Researcher: The target is a DegV family protein from Thermohalobacteraceae.

Target sequence: MEKIKIITDSVSDIPSQYIDEYDIEVIPLTINFESESYKDKVDITVDEFYKKMDESNKLPTTSQVTPMEFLNTYEKFKDDYDYLIVITLSSKLSGTYQSAITAAQLAEIEDKVIVIDSKGITLGQGLIVLEAAKMAKNGKNKDEIIERLNELIDKLEYIIVVDSLENLKKLGRISATKAFLGEKLKIKPVITMKDGYIVQMDKIRGRKKVIKWIIEKMKSENVNLKDKTIAINYARNEEFGIELVDTIKENFDVSEIVFGEVGCTVAIFAGTGAFAIYYEKE

Starting binder: NKIIEEMKKLAKGPLGEMYKEMLEVLLKIDFSKFETKPKTIISEVNGKLYALYFNAFQAPKDGEPEVQLFLFEKKDGKWEEVDAEEVEKQ

In silico complex, binder last:
Amino acid sequence: MEKIKIITDSVSDIPSQYIDEYDIEVIPLTINFESESYKDKVDITVDEFYKKMDESNKLPTTSQVTPMEFLNTYEKFKDDYDYLIVITLSSKLSGTYQSAITAAQLAEIEDKVIVIDSKGITLGQGLIVLEAAKMAKNGKNKDEIIERLNELIDKLEYIIVVDSLENLKKLGRISATKAFLGEKLKIKPVITMKDGYIVQMDKIRGRKKVIKWIIEKMKSENVNLKDKTIAINYARNEEFGIELVDTIKENFDVSEIVFGEVGCTVAIFAGTGAFAIYYEKE
Amino acid sequence: NKIIEEMKKLAKGPLGEMYKEMLEVLLKIDFSKFETKPKTIISEVNGKLYALYFNAFQAPKDGEPEVQLFLFEKKDGKWEEVDAEEVEKQ
């Protein structure tokens, strides 16, 4: 059987237990504070990140994974695996996708490296990575994995609830021409992914109403979660994440929910109070 | 503008030919389209192997571009990012 290594970037936000269980290689993006830079969840924990955020008056920046970081990773695995499947965050949001491609060219192993643009972020990307890793562990070949990933990428729905679009606007990851008007009074923007871009889907007044809205939207789509994996994550809003998990279990027959806190990179853009659900549509 | 000025300064230093070549690439970019291919220049200088990487990335569609310039040195078989000013001090 083909021996396949699954590689991703840290924006995938996959909880460490799944990284360990499925032997996934995660290459961290870099978090830049004024005084020092850190590799996301390698040189800094999420708790330490929030502490530094509270101490800083400026929003930190992020740096993509470089082609040399991918190259070093490819050199580590190229002789032990038949294929390296690399799943990056949306090429519309970061140069990380191009870095992975450039690295395969520099290493002269383009025939071994398959770079997949997830067209997604955070645990939506993470679900795509997990699907690939589960299939590889179960002895599926590269063509079977690629075919399934293309289907999943096309069907995956992102419902991301944030307290504000301010950070996404400041960091150039949502169009300024789609500026959210009238953001006062506890209105929660709801964003999704479309063609690799972050777009606004709706706005909901009140956090309790947003969970109800999510359930009603999923029901109106006739979502079937039996034998499927979904994901839910949060940025320092664990109790609402747990409430969403419990509410999903009450309303749907779901086999697996991947639950966790966002990593440092996503936390910068999404801001404290964000939570999200990611699922495969019919 | 700041990146071009810094590259012109570095073009006078020990990695000068790499920065001169990259400057020529940068000056030809049509930023109105902003779908550039990344460019990597690899060269041996004073017995050390360097890579200079440039990319211009646009997200979202109407947002301002992000321009990235990185310098790497291959040390003990592994590429590591290095500071151009530290290389100049050698």

All structures and binding outcomes here are predicted from modelled complexes, not measured.

The first trial is Pro38→Tyr, at a binder loop residue resting against the target's Gln98. What happens?

Modeller: The variant is about as likely to bind as the start, by the model. Tyr38 also rests on Gln98, so the larger ring apparently adds little. The start remains the current lead.

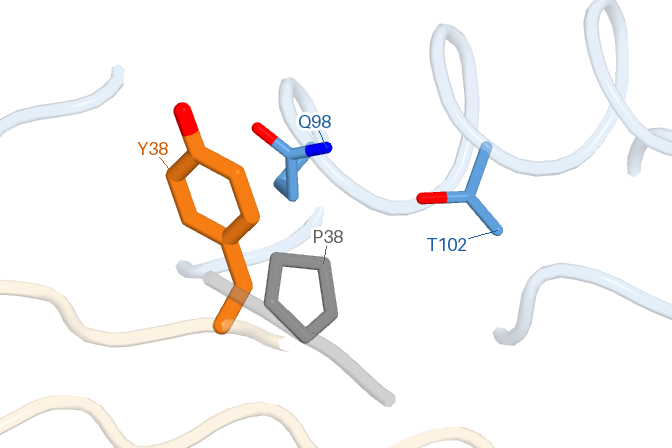
Pro38→Tyr near target Gln98 and Thr102, with the old side chain gray, the new one orange and target residues blue. In every panel, a dashed line is a polar contact in that particular model; a bond that most other predictions lack is treated as absent in the text.

Researcher: Tyr53, on the binder's second strand, lies against target Pro67. What does Tyr53→Ala do?

Modeller: This is expected to be a far stronger binder, and it becomes the current lead. Ala53 only grazes target Thr102, but the binder shifts position. Its Thr40 now hydrogen-bonds to target Gln105, and its Asn55 to the target's Gly95 backbone, while some contacts elsewhere are lost. The bulky tyrosine may have obstructed a better fit.

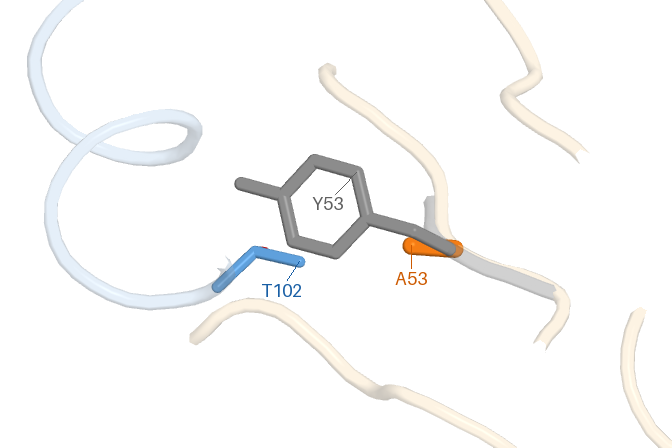
Tyr53→Ala near target Thr102, with the old binder laid onto the new pose.

Researcher: And Pro60→Ser, where a binder loop touches target Ile174 and Ser175?

Modeller: It is expected neither to help nor to hurt, so the current lead stays. Serine keeps both contacts, suggesting that either compact side chain suits this spot.

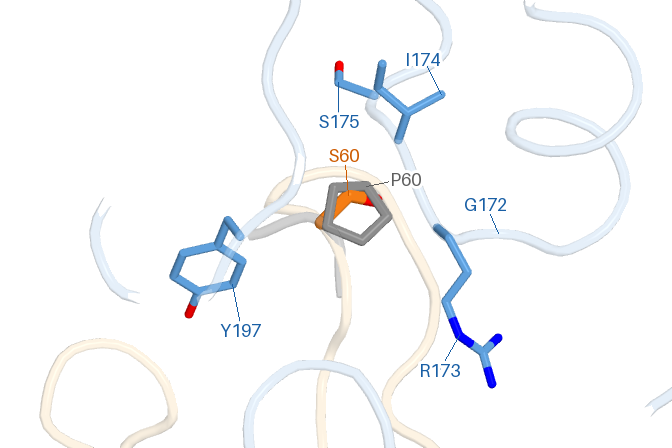
Pro60→Ser beside target Arg173, Ile174 and Ser175.

Researcher: Next is Pro38→Ser/Phe70→Tyr/Glu81→Tyr. Binder Pro38 now contacts target Gln98 and Ile101, Phe70 covers target Thr66 and Pro67, and Glu81 just reaches target Met68.

Modeller: By the model, this variant is far less likely to bind, and it is dropped. Tyr81 gains packing and a backbone hydrogen bond at Met68, but Ser38 loses Ile101 and Tyr70 loses Thr66. Binder Asn55 and Ala56 also lose hydrogen bonds to target Gly95 and Gln98. The losses probably outweigh the gains, though no single replacement can be blamed.

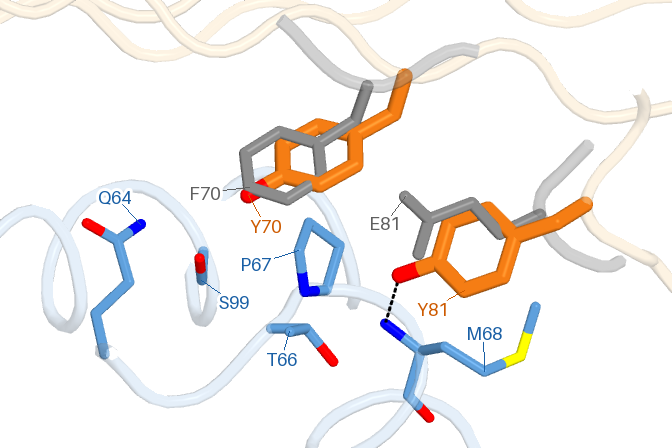
Phe70→Tyr/Glu81→Tyr near target Thr66, Pro67 and Met68.

Researcher: What about Phe34→Gly/Gln58→Lys/Pro60→Ala? In the binder's loops, Phe34 has a backbone hydrogen bond to target Lys92, Gln58 skims target Lys92 and Tyr197, and Pro60 meets target Ile174 and Ser175.

Modeller: A weaker binder is expected, so the current lead holds. Gly34 and Lys58 preserve the old contacts, while Ala60 keeps only Ile174. Binder Phe57 also comes away from target Lys92 and Arg173. Looser loop packing could explain the result.

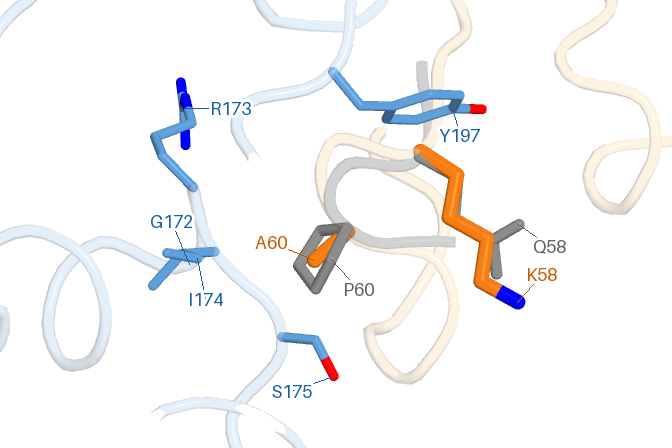
Gln58→Lys/Pro60→Ala near target Ile174, Ser175 and Tyr197.

Researcher: Phe34→Gly/Phe54→Leu/Pro60→Ser changes two of the same residues, plus Phe54 on the binder's second strand, which brushes target Gln98. How does it fare?

Modeller: Together they are expected to help, and all three enter the current lead. Ser60 holds target Ile174 and Ser175, whereas Gly34 and Leu54 make only faint contact. Binder Thr36 settles against target Ser91 and Lys92, hydrogen-bonding to Ser91. Glycine's flexibility might permit that, but Gly34 also appears in the previous trial, and Ser60 alone changes little. Leu54 is never tried alone, so the credit belongs to the combination.

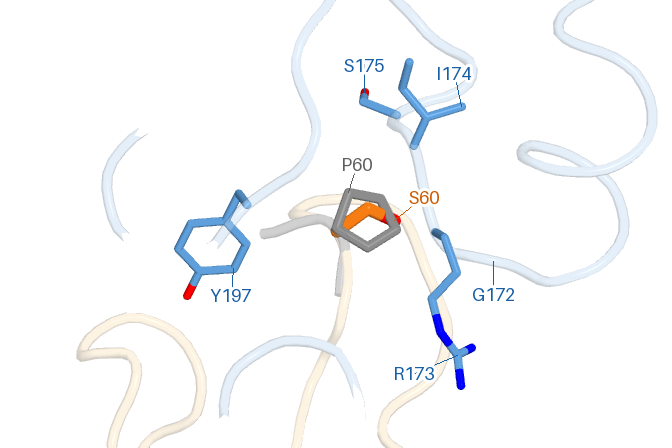
Pro60→Ser near target Ile174, Ser175 and Tyr197.

Researcher: Lys74, on the binder's third strand, forms a salt bridge with target Glu108. What comes of Lys74→His?

Modeller: The likelihood of binding is about the same, by the model, and Lys74 stays. Histidine makes no lasting target contact, so the salt bridge seems to contribute little, as is common when water competes for the charges.

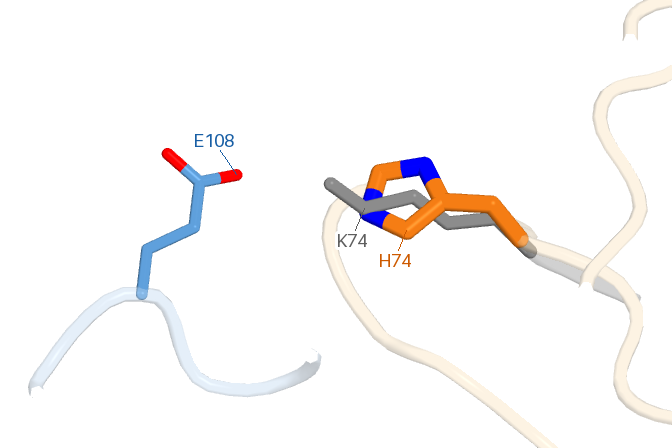
Lys74→His beside target Glu108.

Researcher: Consider Pro38→His/Phe57→Leu/Asp62→Asn. Binder Pro38 touches target Gln98 and Ile101, and Phe57 lies across target Leu93, Ser94 and Gly95. Binder Asp62 contacts target Ser175 and hydrogen-bonds to the adjacent Ala176 backbone.

Modeller: That set is expected to hurt badly and is not kept. His38 retains both neighbours, but Leu57 reaches only Ser94 and Asn62 has no stable contact. Binder Thr36 and Asn55 lose hydrogen bonds too. Leucine may cover the target loop less well than a flat ring, although its effect is not isolated.

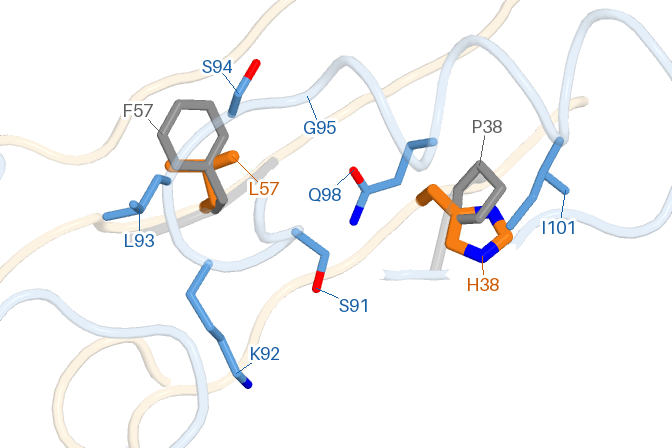
Pro38→His/Phe57→Leu near target Leu93, Ser94, Gly95, Gln98 and Ile101.

Researcher: What does Gln58→Lys do alone, given the glutamine's light touch on target Lys92 and Tyr197?

Modeller: It is expected to give a similarly strong binder, leaving the current lead in place. Lysine touches the same pair just as lightly, probably too little for its charge to matter.

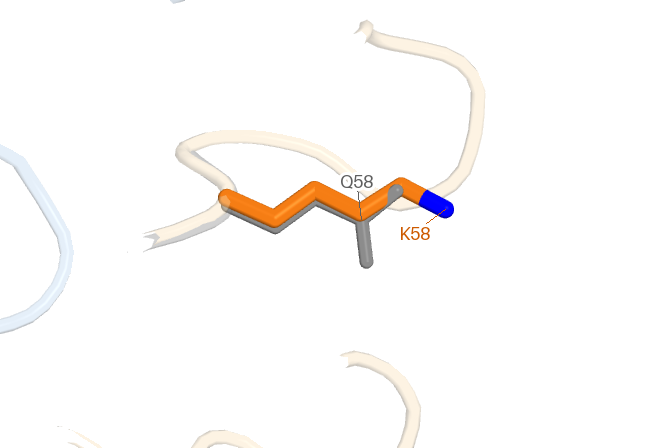
Gln58→Lys, with no target residue close enough to be drawn.

Researcher: Next door, binder Ala59 sits against target Leu93 and Arg173. How about Ala59→Arg?

Modeller: Binding becomes much less likely, by the model, so alanine stays. Arg59 hydrogen-bonds to the Leu93 backbone but brings its positive charge close to Arg173. Binder Asn55 loses its hydrogen bonds to target Gln64, Gly95 and Ser99. Added bulk, perhaps aggravated by repulsion, seems to disturb the fit.

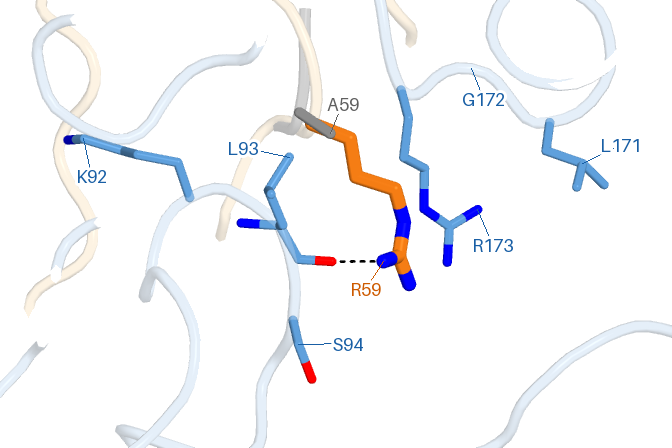
Ala59→Arg near target Leu93 and Arg173.

Researcher: Gln68, on the binder's third strand, both leans on target Gln64 and hydrogen-bonds to it. What follows from Gln68→Thr?

Modeller: Neither a stronger nor a weaker binder is expected, and the current lead is unchanged. The shorter threonine gives up the packing but keeps the hydrogen bond, which may be enough here.

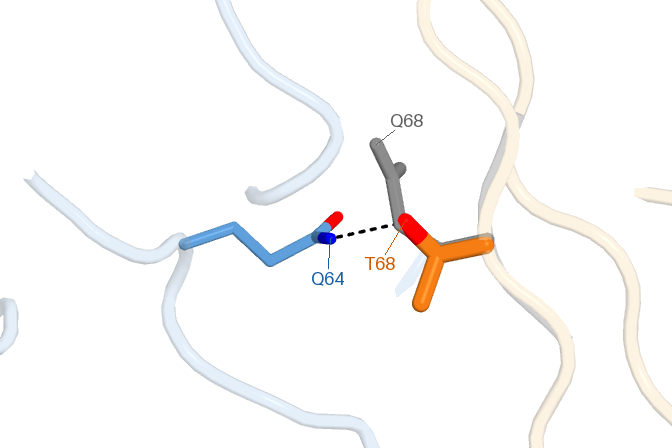
Gln68→Thr beside target Gln64.

Researcher: Now take Ile42→Tyr/Phe57→Asp/Gln58→Trp. Ile42, on the binder's first strand, has no persistent target contact. Phe57 covers target Leu93 through Gly95, and Gln58 grazes target Lys92 and Tyr197.

Modeller: The result is expected to be a much weaker binder and is set aside. Tyr42 scarcely reaches target Gln105 and Leu106, while Trp58 rests on Lys92. Asp57 touches target Ser94 and hydrogen-bonds to the Gly95 backbone, but loses Leu93. Binder Thr36 separates from target Ser91 and Lys92. Trading a nonpolar ring for a charge may be costly, though the tryptophan could also be displacing Thr36.

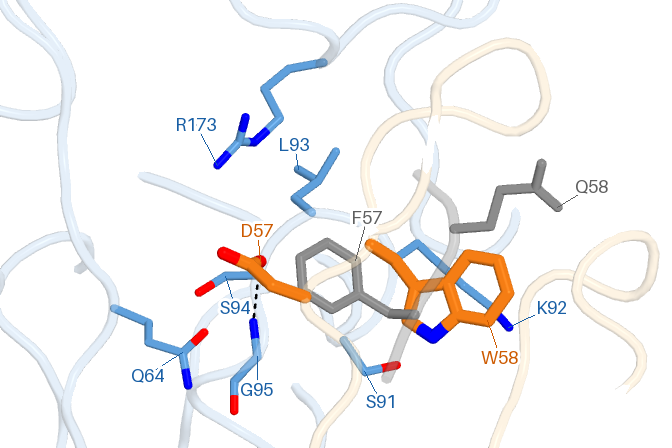
Phe57→Asp/Gln58→Trp near target Lys92 through Gly95, with the old binder laid onto the new pose.

Researcher: And Lys2→Glu/Pro38→Ala/Gln58→Lys? Lys2, in the binder's first helix, makes no regular target contact. Pro38 meets target Gln98 and Ile101, and Gln58 has those same faint contacts.

Modeller: These are expected to hurt greatly, and none is carried forward. Each position's contacts stay much the same, yet binder Thr36 again loses target Ser91 and Lys92. Since Lys58 alone makes little difference, proline's rigidity may be positioning the Thr36 loop. That is uncertain, because Glu2 is not tried separately and the starting binder tolerates Tyr38.

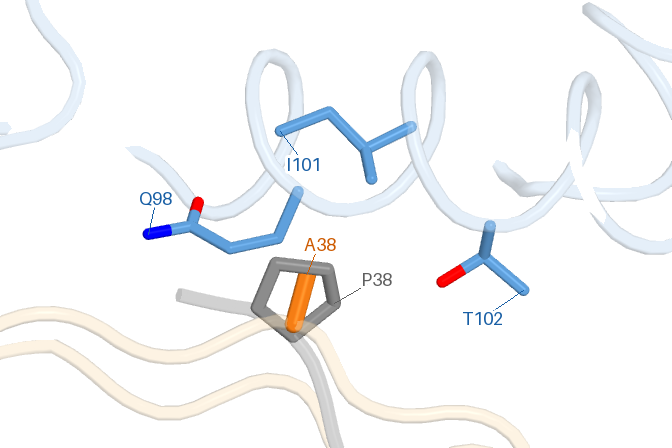
Pro38→Ala near target Gln98, Ile101 and Thr102.

Researcher: What happens with Ala59→Asp, at the binder alanine touching target Leu93 and Arg173?

Modeller: By the model, the variant is far less likely to bind, so the current lead stands. Asp59 keeps both contacts and adds a salt bridge to Arg173, while binder Thr36 and Gln68 lose packing against target Lys92 and Gln64. Those contacts hardly explain so large a drop. With both charges faring poorly, the site probably prefers something small and uncharged.

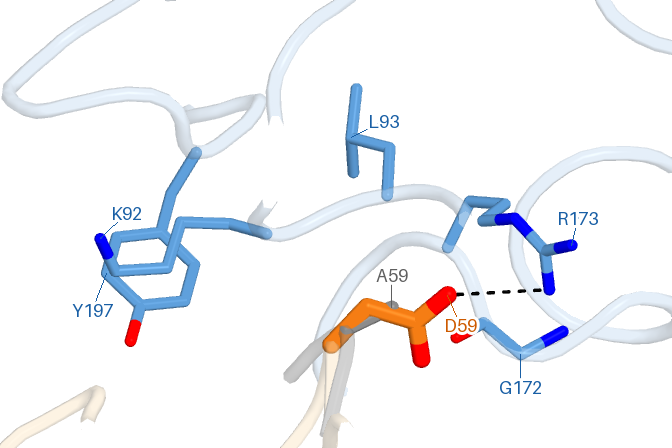
Ala59→Asp near target Lys92, Leu93 and Arg173.

Researcher: Which design is best overall?

Modeller: The one carrying Phe34→Gly/Tyr53→Ala/Phe54→Leu/Pro60→Ser. It is expected to be a far stronger binder than the start, and its interface is predicted with confidence.

Final binder: NKIIEEMKKLAKGPLGEMYKEMLEVLLKIDFSKGETKPKTIISEVNGKLYALALNAFQASKDGEPEVQLFLFEKKDGKWEEVDAEEVEKQ

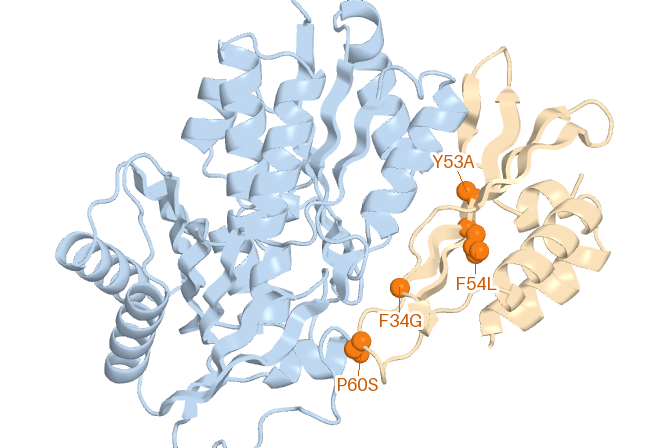
The whole final complex, with the target pale blue, the binder pale orange and side chains that differ from the start as orange spheres.

Researcher: What does this target want from a binder?

Modeller: The predictions favor small residues at binder positions 53 and 59, with alanine at both being the clearest lesson. They also favor Gly34, Leu54 and Ser60 as a set. Combined replacements suggest, less firmly, keeping an aromatic ring at 57 over target Leu93 through Gly95, and proline at 38 against target Gln98 and Ile101.

Short polar side chains supply hydrogen bonds: binder Thr36 to target Ser91, and binder Asn55 to target Gln64, Gly95 and Ser99. Every variant predicted to be weaker loses some contact at one of these two positions. Binder Phe70, Phe72 and Trp79 add aromatic cover over target Pro67, Met68 and Leu106.

Positions 58, 68 and 74 tolerate the single replacements tried. The predictions argue against tyrosine at 53, bulk or either charge at 59, and counting on a new salt bridge or hydrogen bond when it disturbs the surrounding fit.